A nanobody against a DivIVA domain-containing protein from Saccharothrix

How does a binder grip a mostly helical surface where small side chains such as alanine, threonine and valine lie beside a glutamate and a glutamine? The small residues offer little greasy area to bury, while polar groups resist losing their water unless they find new partners. That was the problem this site on a DivIVA domain-containing protein from Saccharothrix posed for a nanobody.

The target sequence: MSFTSHAGKVRDPTLPHAHRVSALKSCVQLYHPLGFQETLEFLRTTAGRFERDENALLAALEVLEQSRAAWQAAVAEYAERRRAEKRAGSRVPREPNPYRPTRWYG

The starting nanobody: QVQLVESGGGLVQPGRSLRLSCAASGYSISSLVVAWYRQAPGKQRELVASIFSNGYTNYADSVKGRFTISRDNGKNTVYLQMNSLKPEDTAVYYCNVIGSNYWGQGTQVTVSS

A model of the two together, with the target as the first chain:
């Protein structure tokens, strides 16, 4: 199941809260730039007790999505830059490939 | 890319109040998650308060009930109202978009007799 599908479950008020929390954890499984547990703790620190509070849950998703969108943009920009560098004859990338995130994006 | 300017710090006695401002120019922060952080000498920077696009706010336990984060989108500014200040609140205060690696100079808050 995709990140977007899990994010849709997080936002679905017809689901039990515990199922919505599990969907957030599934989003983190698919995008965890600090590592799985460290990303969850970052969300908890920033947004609050998402296990108990619907507003905290939606806020945690907002933080995660903001970071993921910035990461996706970095991946897309890297691909375009690499094409331009190769057209100009450069075989060595000027910057590291961001495909595997090793830091928080945002 | 995103750099915010902090202001409003100062030296105050315990129990007094200060209001910090966090202003952006040339870049909108109205739809972004913005937070205040603080760093005391020799300690790690810690999150104090965060504000979300829908107005939801979250606070560190140490400041709940005393500090209030707010946003004025018309002025592209986030505020931290700090009431009942304690010596433990002494730190440089920074604001930032959550996840940004670009930090401003911060604003010093000193709470002392």
């Amino acid at each position: 199941m995709s990140f977007t599908s899990h994010a849709g479950k997080v936002r679905d008020p017809t689901l039990p809260h515990a199922h919505r929390v599990s969907a957030l954890k599934s989003c983190v499984q698919l995008y965890h730039p600090l590592g799985f547990q460290e990303t969850l703790e970052f969300l908890r620190t920033t947004a609050g007790r998402f296990e108990r509070d619907e507003n905290a849950l939606l806020a945690a998703l907002e933080v995660l999505e903001q970071s993921r969108a910035a990461w996706q943009a970095a991946v897309a920009e890297y691909a375009e830059r690499r094409r331009a560098e190769k057209r100009a004859g450069s075989r060595v990338p000027r910057e590291p490939n961001p495909y595997r995130p090793t830091r928080w994006y945002g | 890319q995103v750099q915010l300017v902090e202001s409003g710090g100062g030296l105050v006695q315990p129990g007094r109040s200060l209001r910090l401002s966090c202003a952006a120019s040339g870049y909108s922060i109205s739809s972004l998650v913005v937070a205040w952080y603080r760093q005391a000498p020799g300690k790690q920077r810690e999150l104090v308060a965060s504000i979300f696009s829908n107005g939801y706010t979250n606070y560190a336990d140490s400041v709940k009930g005393r500090f209030t984060i707010s946003r004025d989108n018309g002025k592209n500014t986030v505020y931290l109202q700090m009431n009942s200040l304690k010596p433990e609140d002494t730190a440089v205060y920074y604001c930032n978009v959550i996840g940004s690696n670009y930090w401003g100079q911060g604003t010093q808050v000193t709470v002392s007799s």

Every structure and outcome here was computed, and none rests on a binding measurement. Residues are numbered sequentially along each chain, without an antibody numbering scheme. All substitutions were in the binder, and each variant was built on and compared with the best design so far, the incumbent.

The first variant combined Y56R and G99Y. In CDR2, the binder's Y56 had hydrogen-bonded to the backbone of target A47 and lain against target A47, N55, A56 and A59. In CDR3, G99 had only grazed target W104, Y105 and G106. The pair was predicted to be a setback. Arginine kept the hydrogen bond and most of the packing, though not that on A47. The new tyrosine reached target S67 and A70, and binder L32 met target Q66. Those gains may not have repaid the loss of a flat ring at 56, but the two effects could not be separated.

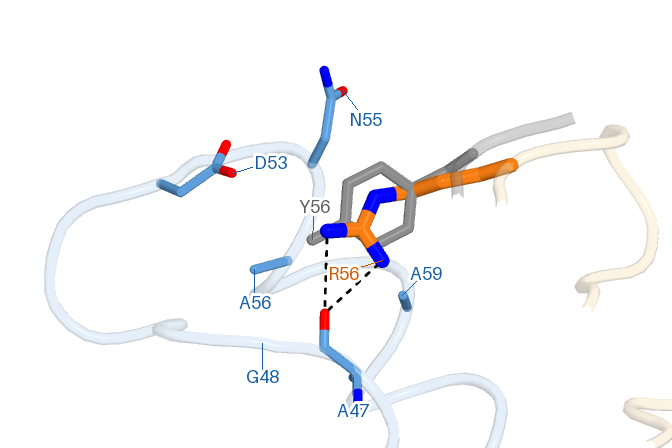
Y56R beside target A47, N55, A56 and A59, with the old side chain gray, the new one orange and the target's residues blue. These views use one predicted model apiece and draw its polar contacts as dashes; the text goes by what most predictions agree on, which may be fewer bonds.

Next came S53T with Y56L. The binder's S53 had hydrogen-bonded to target E62 through both backbone and side chain, while Y56 had covered the patch around target A56. When assessed by the model, this binder badly underperformed the incumbent. It had no reliable pose, so its contacts could not be read. Leucine lacks tyrosine's hydroxyl and threonine's methyl might crowd the glutamate, so either could have been responsible.

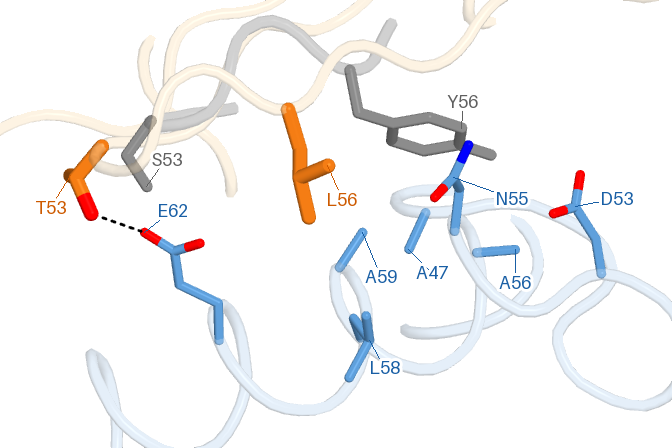
Y56L and S53T near target A47, N55, A56, A59 and E62.

Another variant paired Y56G, at the tyrosine bonded to target A47, with S100R, at a CDR3 serine that had just brushed target G106. For this variant, the predicted affinity declined steeply. The model could not place it with confidence. Stripping away a well-packed ring seemed the likelier cause, although the arginine was never tested alone.

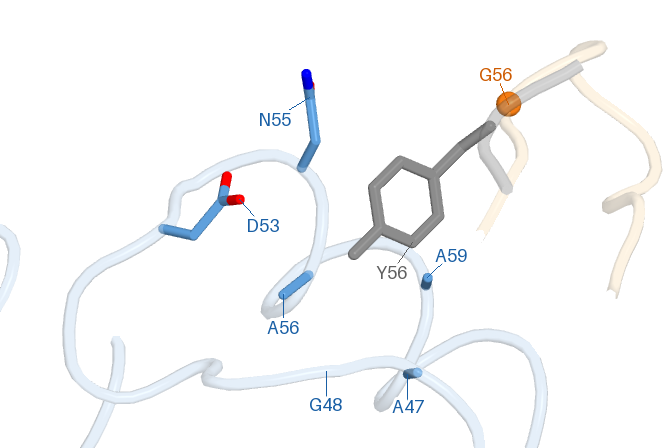
Y56G with target A47, N55, A56 and A59.

F52T altered a CDR2 phenylalanine that had spanned target T46, A47, A59, E62 and V63. By the model's reckoning, this was a far weaker binder than the incumbent. Threonine touched only A59 and E62, hydrogen-bonding to the latter. Binder L32 gained contact with target Q66, but binder Y56 lost its bond to target A47 and its packing on target A56. A new hydrogen bond apparently could not replace a ring that bridged two helices and supported its neighbour.

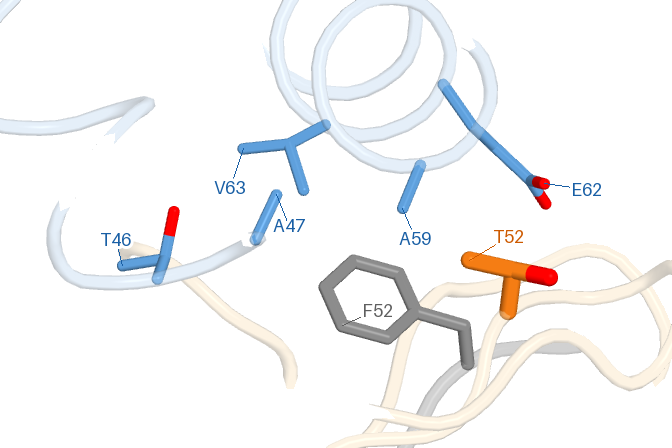
F52T among target T46, A47, A59, E62 and V63.

Then S50P was combined with F52Q. The binder's S50 had hydrogen-bonded to the backbone of target T46, beside the patch covered by F52. What happened to predicted binding was that it went down sharply, and no trustworthy pose emerged. Proline cannot donate a hydrogen bond and may distort a strand, while glutamine brings a polar amide to a largely nonpolar spot. Either might have been enough.

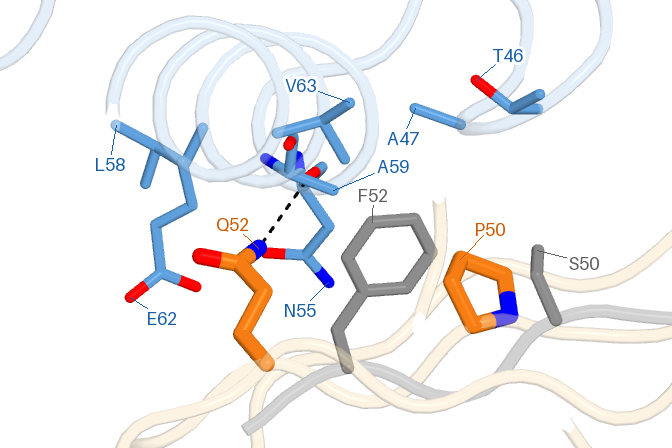
F52Q and S50P facing target T46, A47, A59, E62 and V63.

In CDR1, S28D was tried with V33P. The binder's S28 had made no lasting contact, whereas V33 had rested on target E62 and V63, its backbone hydrogen-bonded to target Q66. Once these were introduced, the nanobody became a tighter binder in the prediction, and the variant took over as incumbent. D28 also stayed clear of the target. P33 packed against E62, V63 and Q66, without the backbone bond, and binder I98 gained contact with target V63. Proline may have stiffened the loop in a useful shape, though a contribution from aspartate could not be excluded.

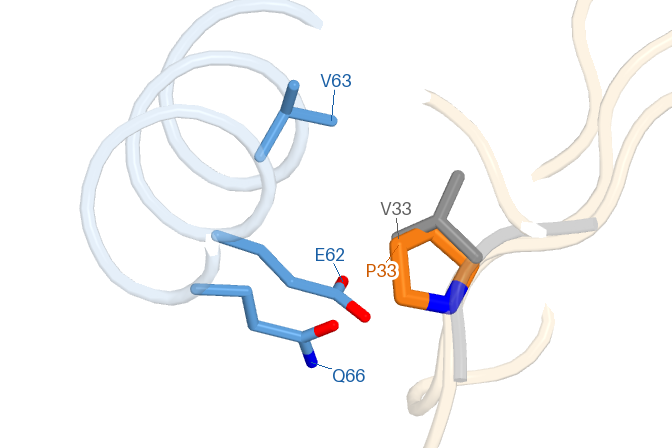
V33P against target E62, V63 and Q66.

On that background, Y56R was tested alone. The binder's tyrosine had still been bonded to target A47 and packed on target N55, A56 and A59. The substitution was predicted to be a large setback, with no dependable pose. This time the loss belonged to position 56, suggesting that a flexible, charged chain was a poor stand-in for a rigid ring over these small residues.

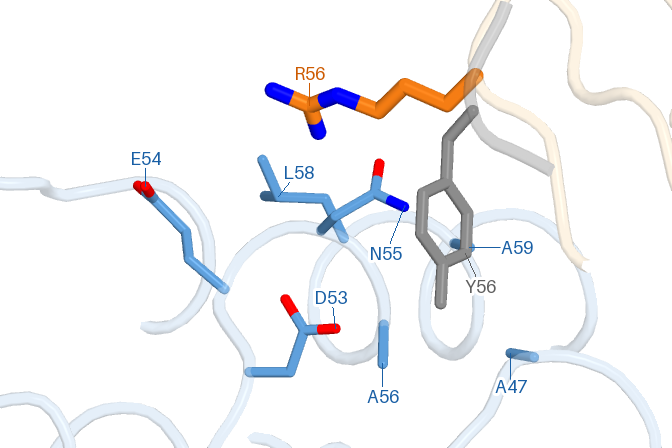
Y56R near target A47, D53, N55, A56 and A59.

N58T changed a CDR2 asparagine that had hydrogen-bonded to the backbones of target T45 and T46 and leaned on target A47. In the computed assessment, the binder underperformed the incumbent. Threonine scarcely reached T46 and A47, and binder S50 lost its own bond to T46. The shorter side chain probably could not span the gap to the backbone.

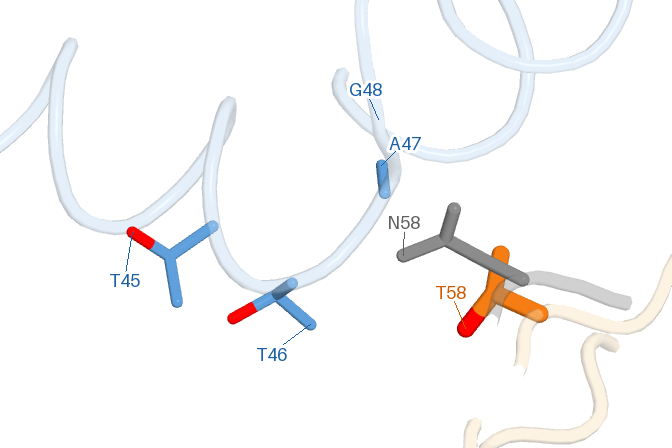
N58T beside target T45, T46, A47 and G48.

F52Y came together with I98R. The binder's F52 had occupied its patch between the helices, and I98, in CDR3, had nestled against target F42, T46 and V63. For this variant, the modelled affinity fell a long way, and the pose was too uncertain to interpret. Each substitution put a polar group into nonpolar packing, a hydroxyl in one case and a charge in the other, so both were plausible causes.

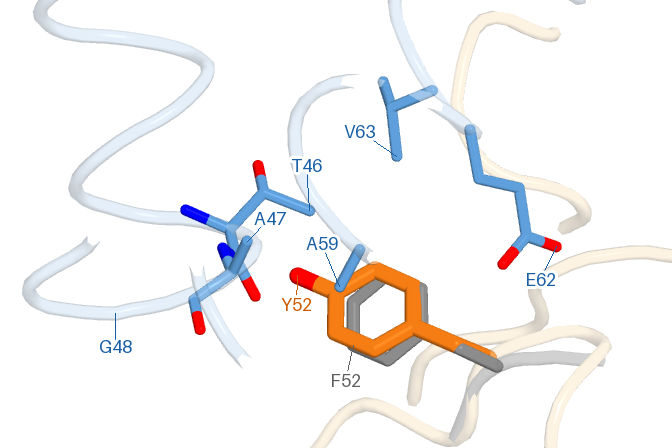
F52Y laid onto the earlier design's pose, among target T46, A47, A59, E62 and V63.

S31K replaced a CDR1 serine that had made only glancing contact with target E62 and Q66. By the model's reckoning, the variant was about as good a binder as the incumbent, which was retained. Lysine merely skimmed E62 and formed no salt bridge. An opposite charge nearby seemed to be worth little when it stayed out in the solvent.

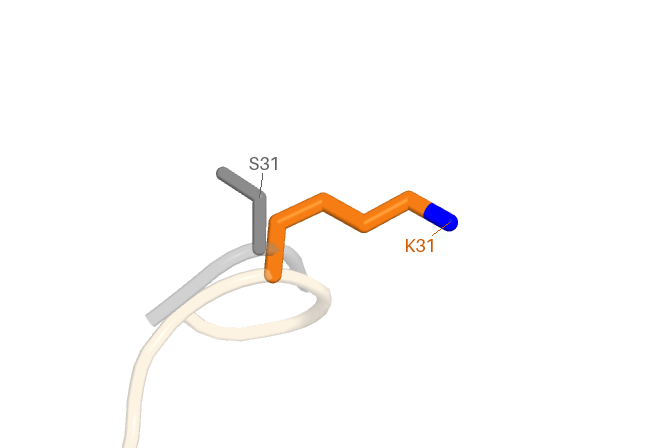
S31K, with no target residue close enough to be drawn.

S100T modified the binder serine that had lightly touched target G106. What happened to predicted binding was that it went up, and this became the incumbent. Threonine packed on target Q66, as did binder V97, while binder Y27 hydrogen-bonded to that glutamine. The backbone of binder G99 bonded to target S67, although binder F52 lost contact with target T46. The branched side chain may have helped settle CDR3 against the helix, with effects well beyond one methyl group.

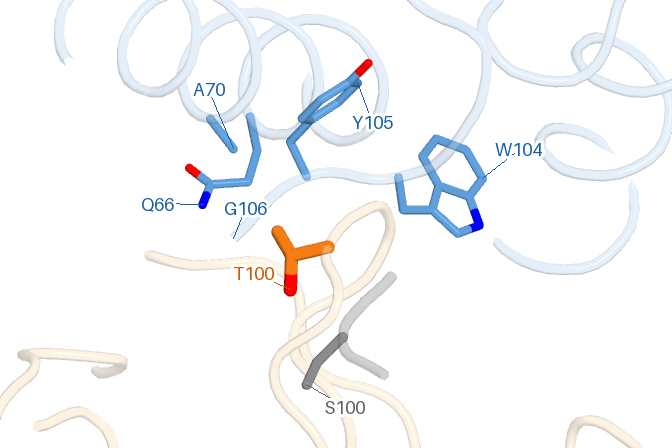
S100T with target Q66, A70, W104, Y105 and G106.

N58I again changed the binder asparagine that had bonded to the backbones of target T45 and T46. Once it was introduced, the nanobody was expected to be a weaker binder. Isoleucine kept the packing on target A47 but could make no side-chain hydrogen bonds. Binder L47 also slipped off target T46, and binder N101 stopped packing on target W104. Together with the threonine result, this suggested that the position needed both the reach and the polarity of an amide.

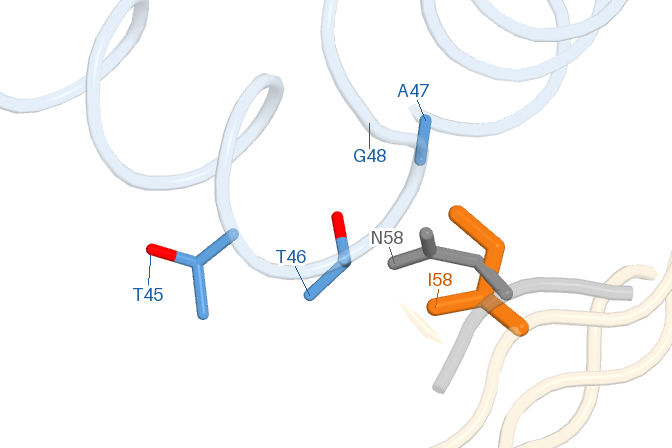
N58I next to target T45, T46, A47 and G48.

L32S changed a CDR1 leucine that had packed against target Q66. The substitution was predicted to be an improvement and was carried forward. Serine hardly touched Q66, but the backbones of binder P33 and I98 now hydrogen-bonded to that glutamine. Meanwhile P33 lost packing on target V63, and binder F52 on target E62. Removing bulk perhaps let the glutamine settle between the loops.

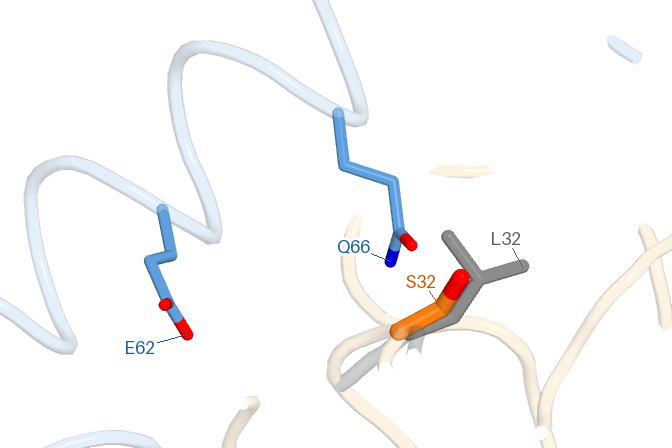
L32S near target E62 and Q66.

P33S replaced the binder proline that had packed on target E62 and Q66 and bonded to Q66 through its backbone. When assessed computationally, the binder fell far short of the incumbent. Serine hydrogen-bonded to E62 and binder F52 regained target T46, but binder Y27 and V97 both lost Q66, and binder L47 lost T46. The proline ring had probably been helping to organize the contacts around the glutamine.

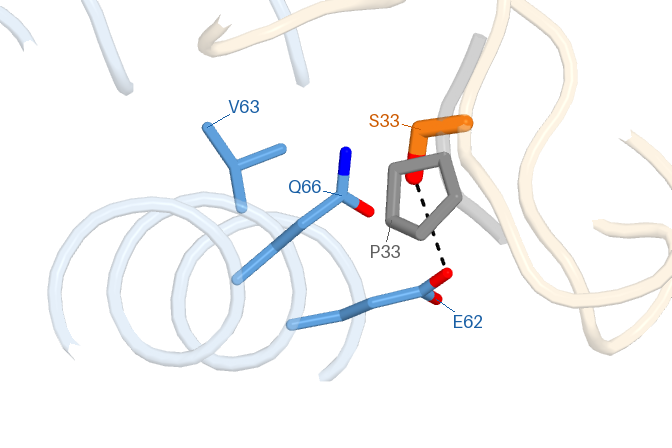
P33S against target E62, V63 and Q66.

F52W substituted the binder phenylalanine, which by then lay on target A47, A59 and V63. For this variant, the predicted affinity dropped heavily. Tryptophan kept those contacts and added target T46, and the backbone of binder G99 bonded to target W104. However, binder Y27 and P33 lost their hydrogen bonds to target Q66, and P33 came away from target E62. The larger ring may have wedged CDR1 off the helix.

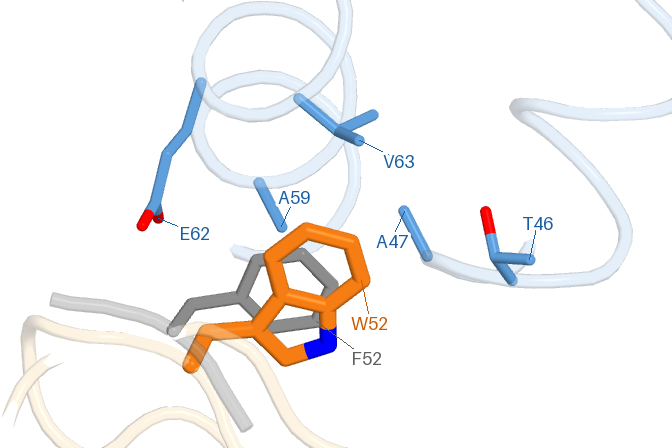
F52W among target T46, A47, A59, E62 and V63.

S53D changed the binder serine whose backbone and hydroxyl had both bonded to target E62. By the model's reckoning, this was a much weaker binder than the incumbent. The backbone bond survived, but a carboxylate now sat beside the glutamate's own. Binder N101 lost its hold on target W104 and Y105, despite new packing by binder F52, T100 and W103 on target E62, Q66 and Y105, respectively. Trading a hydrogen-bond donor for a repelling charge was the likely cause.

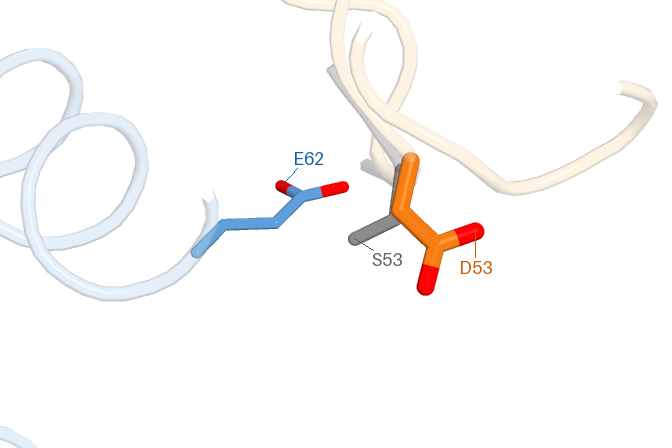
S53D facing target E62.

The best design overall therefore carried S28D, L32S, V33P and S100T. It was predicted to bind far better than the start, with a confidently modelled interface.

Its sequence: QVQLVESGGGLVQPGRSLRLSCAASGYDISSSPVAWYRQAPGKQRELVASIFSNGYTNYADSVKGRFTISRDNGKNTVYLQMNSLKPEDTAVYYCNVIGTNYWGQGTQVTVSS

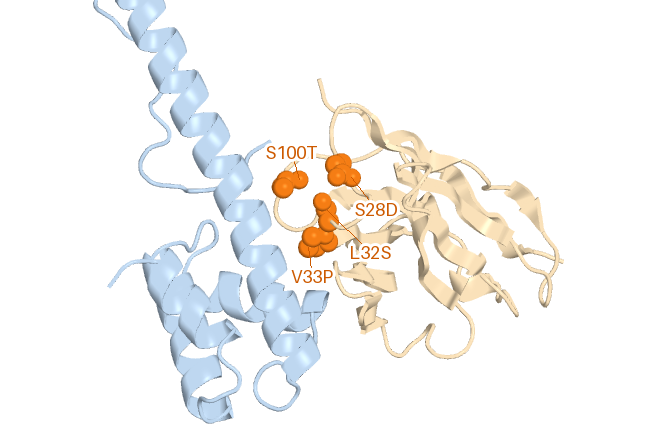
The whole final complex, with the target pale blue, the binder pale orange and the side chains that differ from the start as orange spheres.

So what did this target want? In CDR2, the predictions favored phenylalanine at binder position 52, over target A47, A59 and V63, and tyrosine at 56, over target N55, A56 and A59. Around those rings they favored neutral hydrogen-bond donors: serine at 53 for target E62, and asparagine at 58 for the backbone of target T45 and T46. Binder S50 also bonded to that backbone and binder I98 packed on target F42, T46 and V63, though neither was changed alone.

Around target Q66, the predictions favored compact binder residues, with serine at 32, proline at 33 and threonine at 100. In the final model, binder Y27, P33 and I98 hydrogen-bonded to that glutamine, T100 rested on target A70, and binder N101 and Y102 held the target's C-terminal tail. The things to avoid in the binder were a smaller or larger side chain at 52, loss of the ring at 56 or the amide at 58, serine at 33, and a negative charge at 53.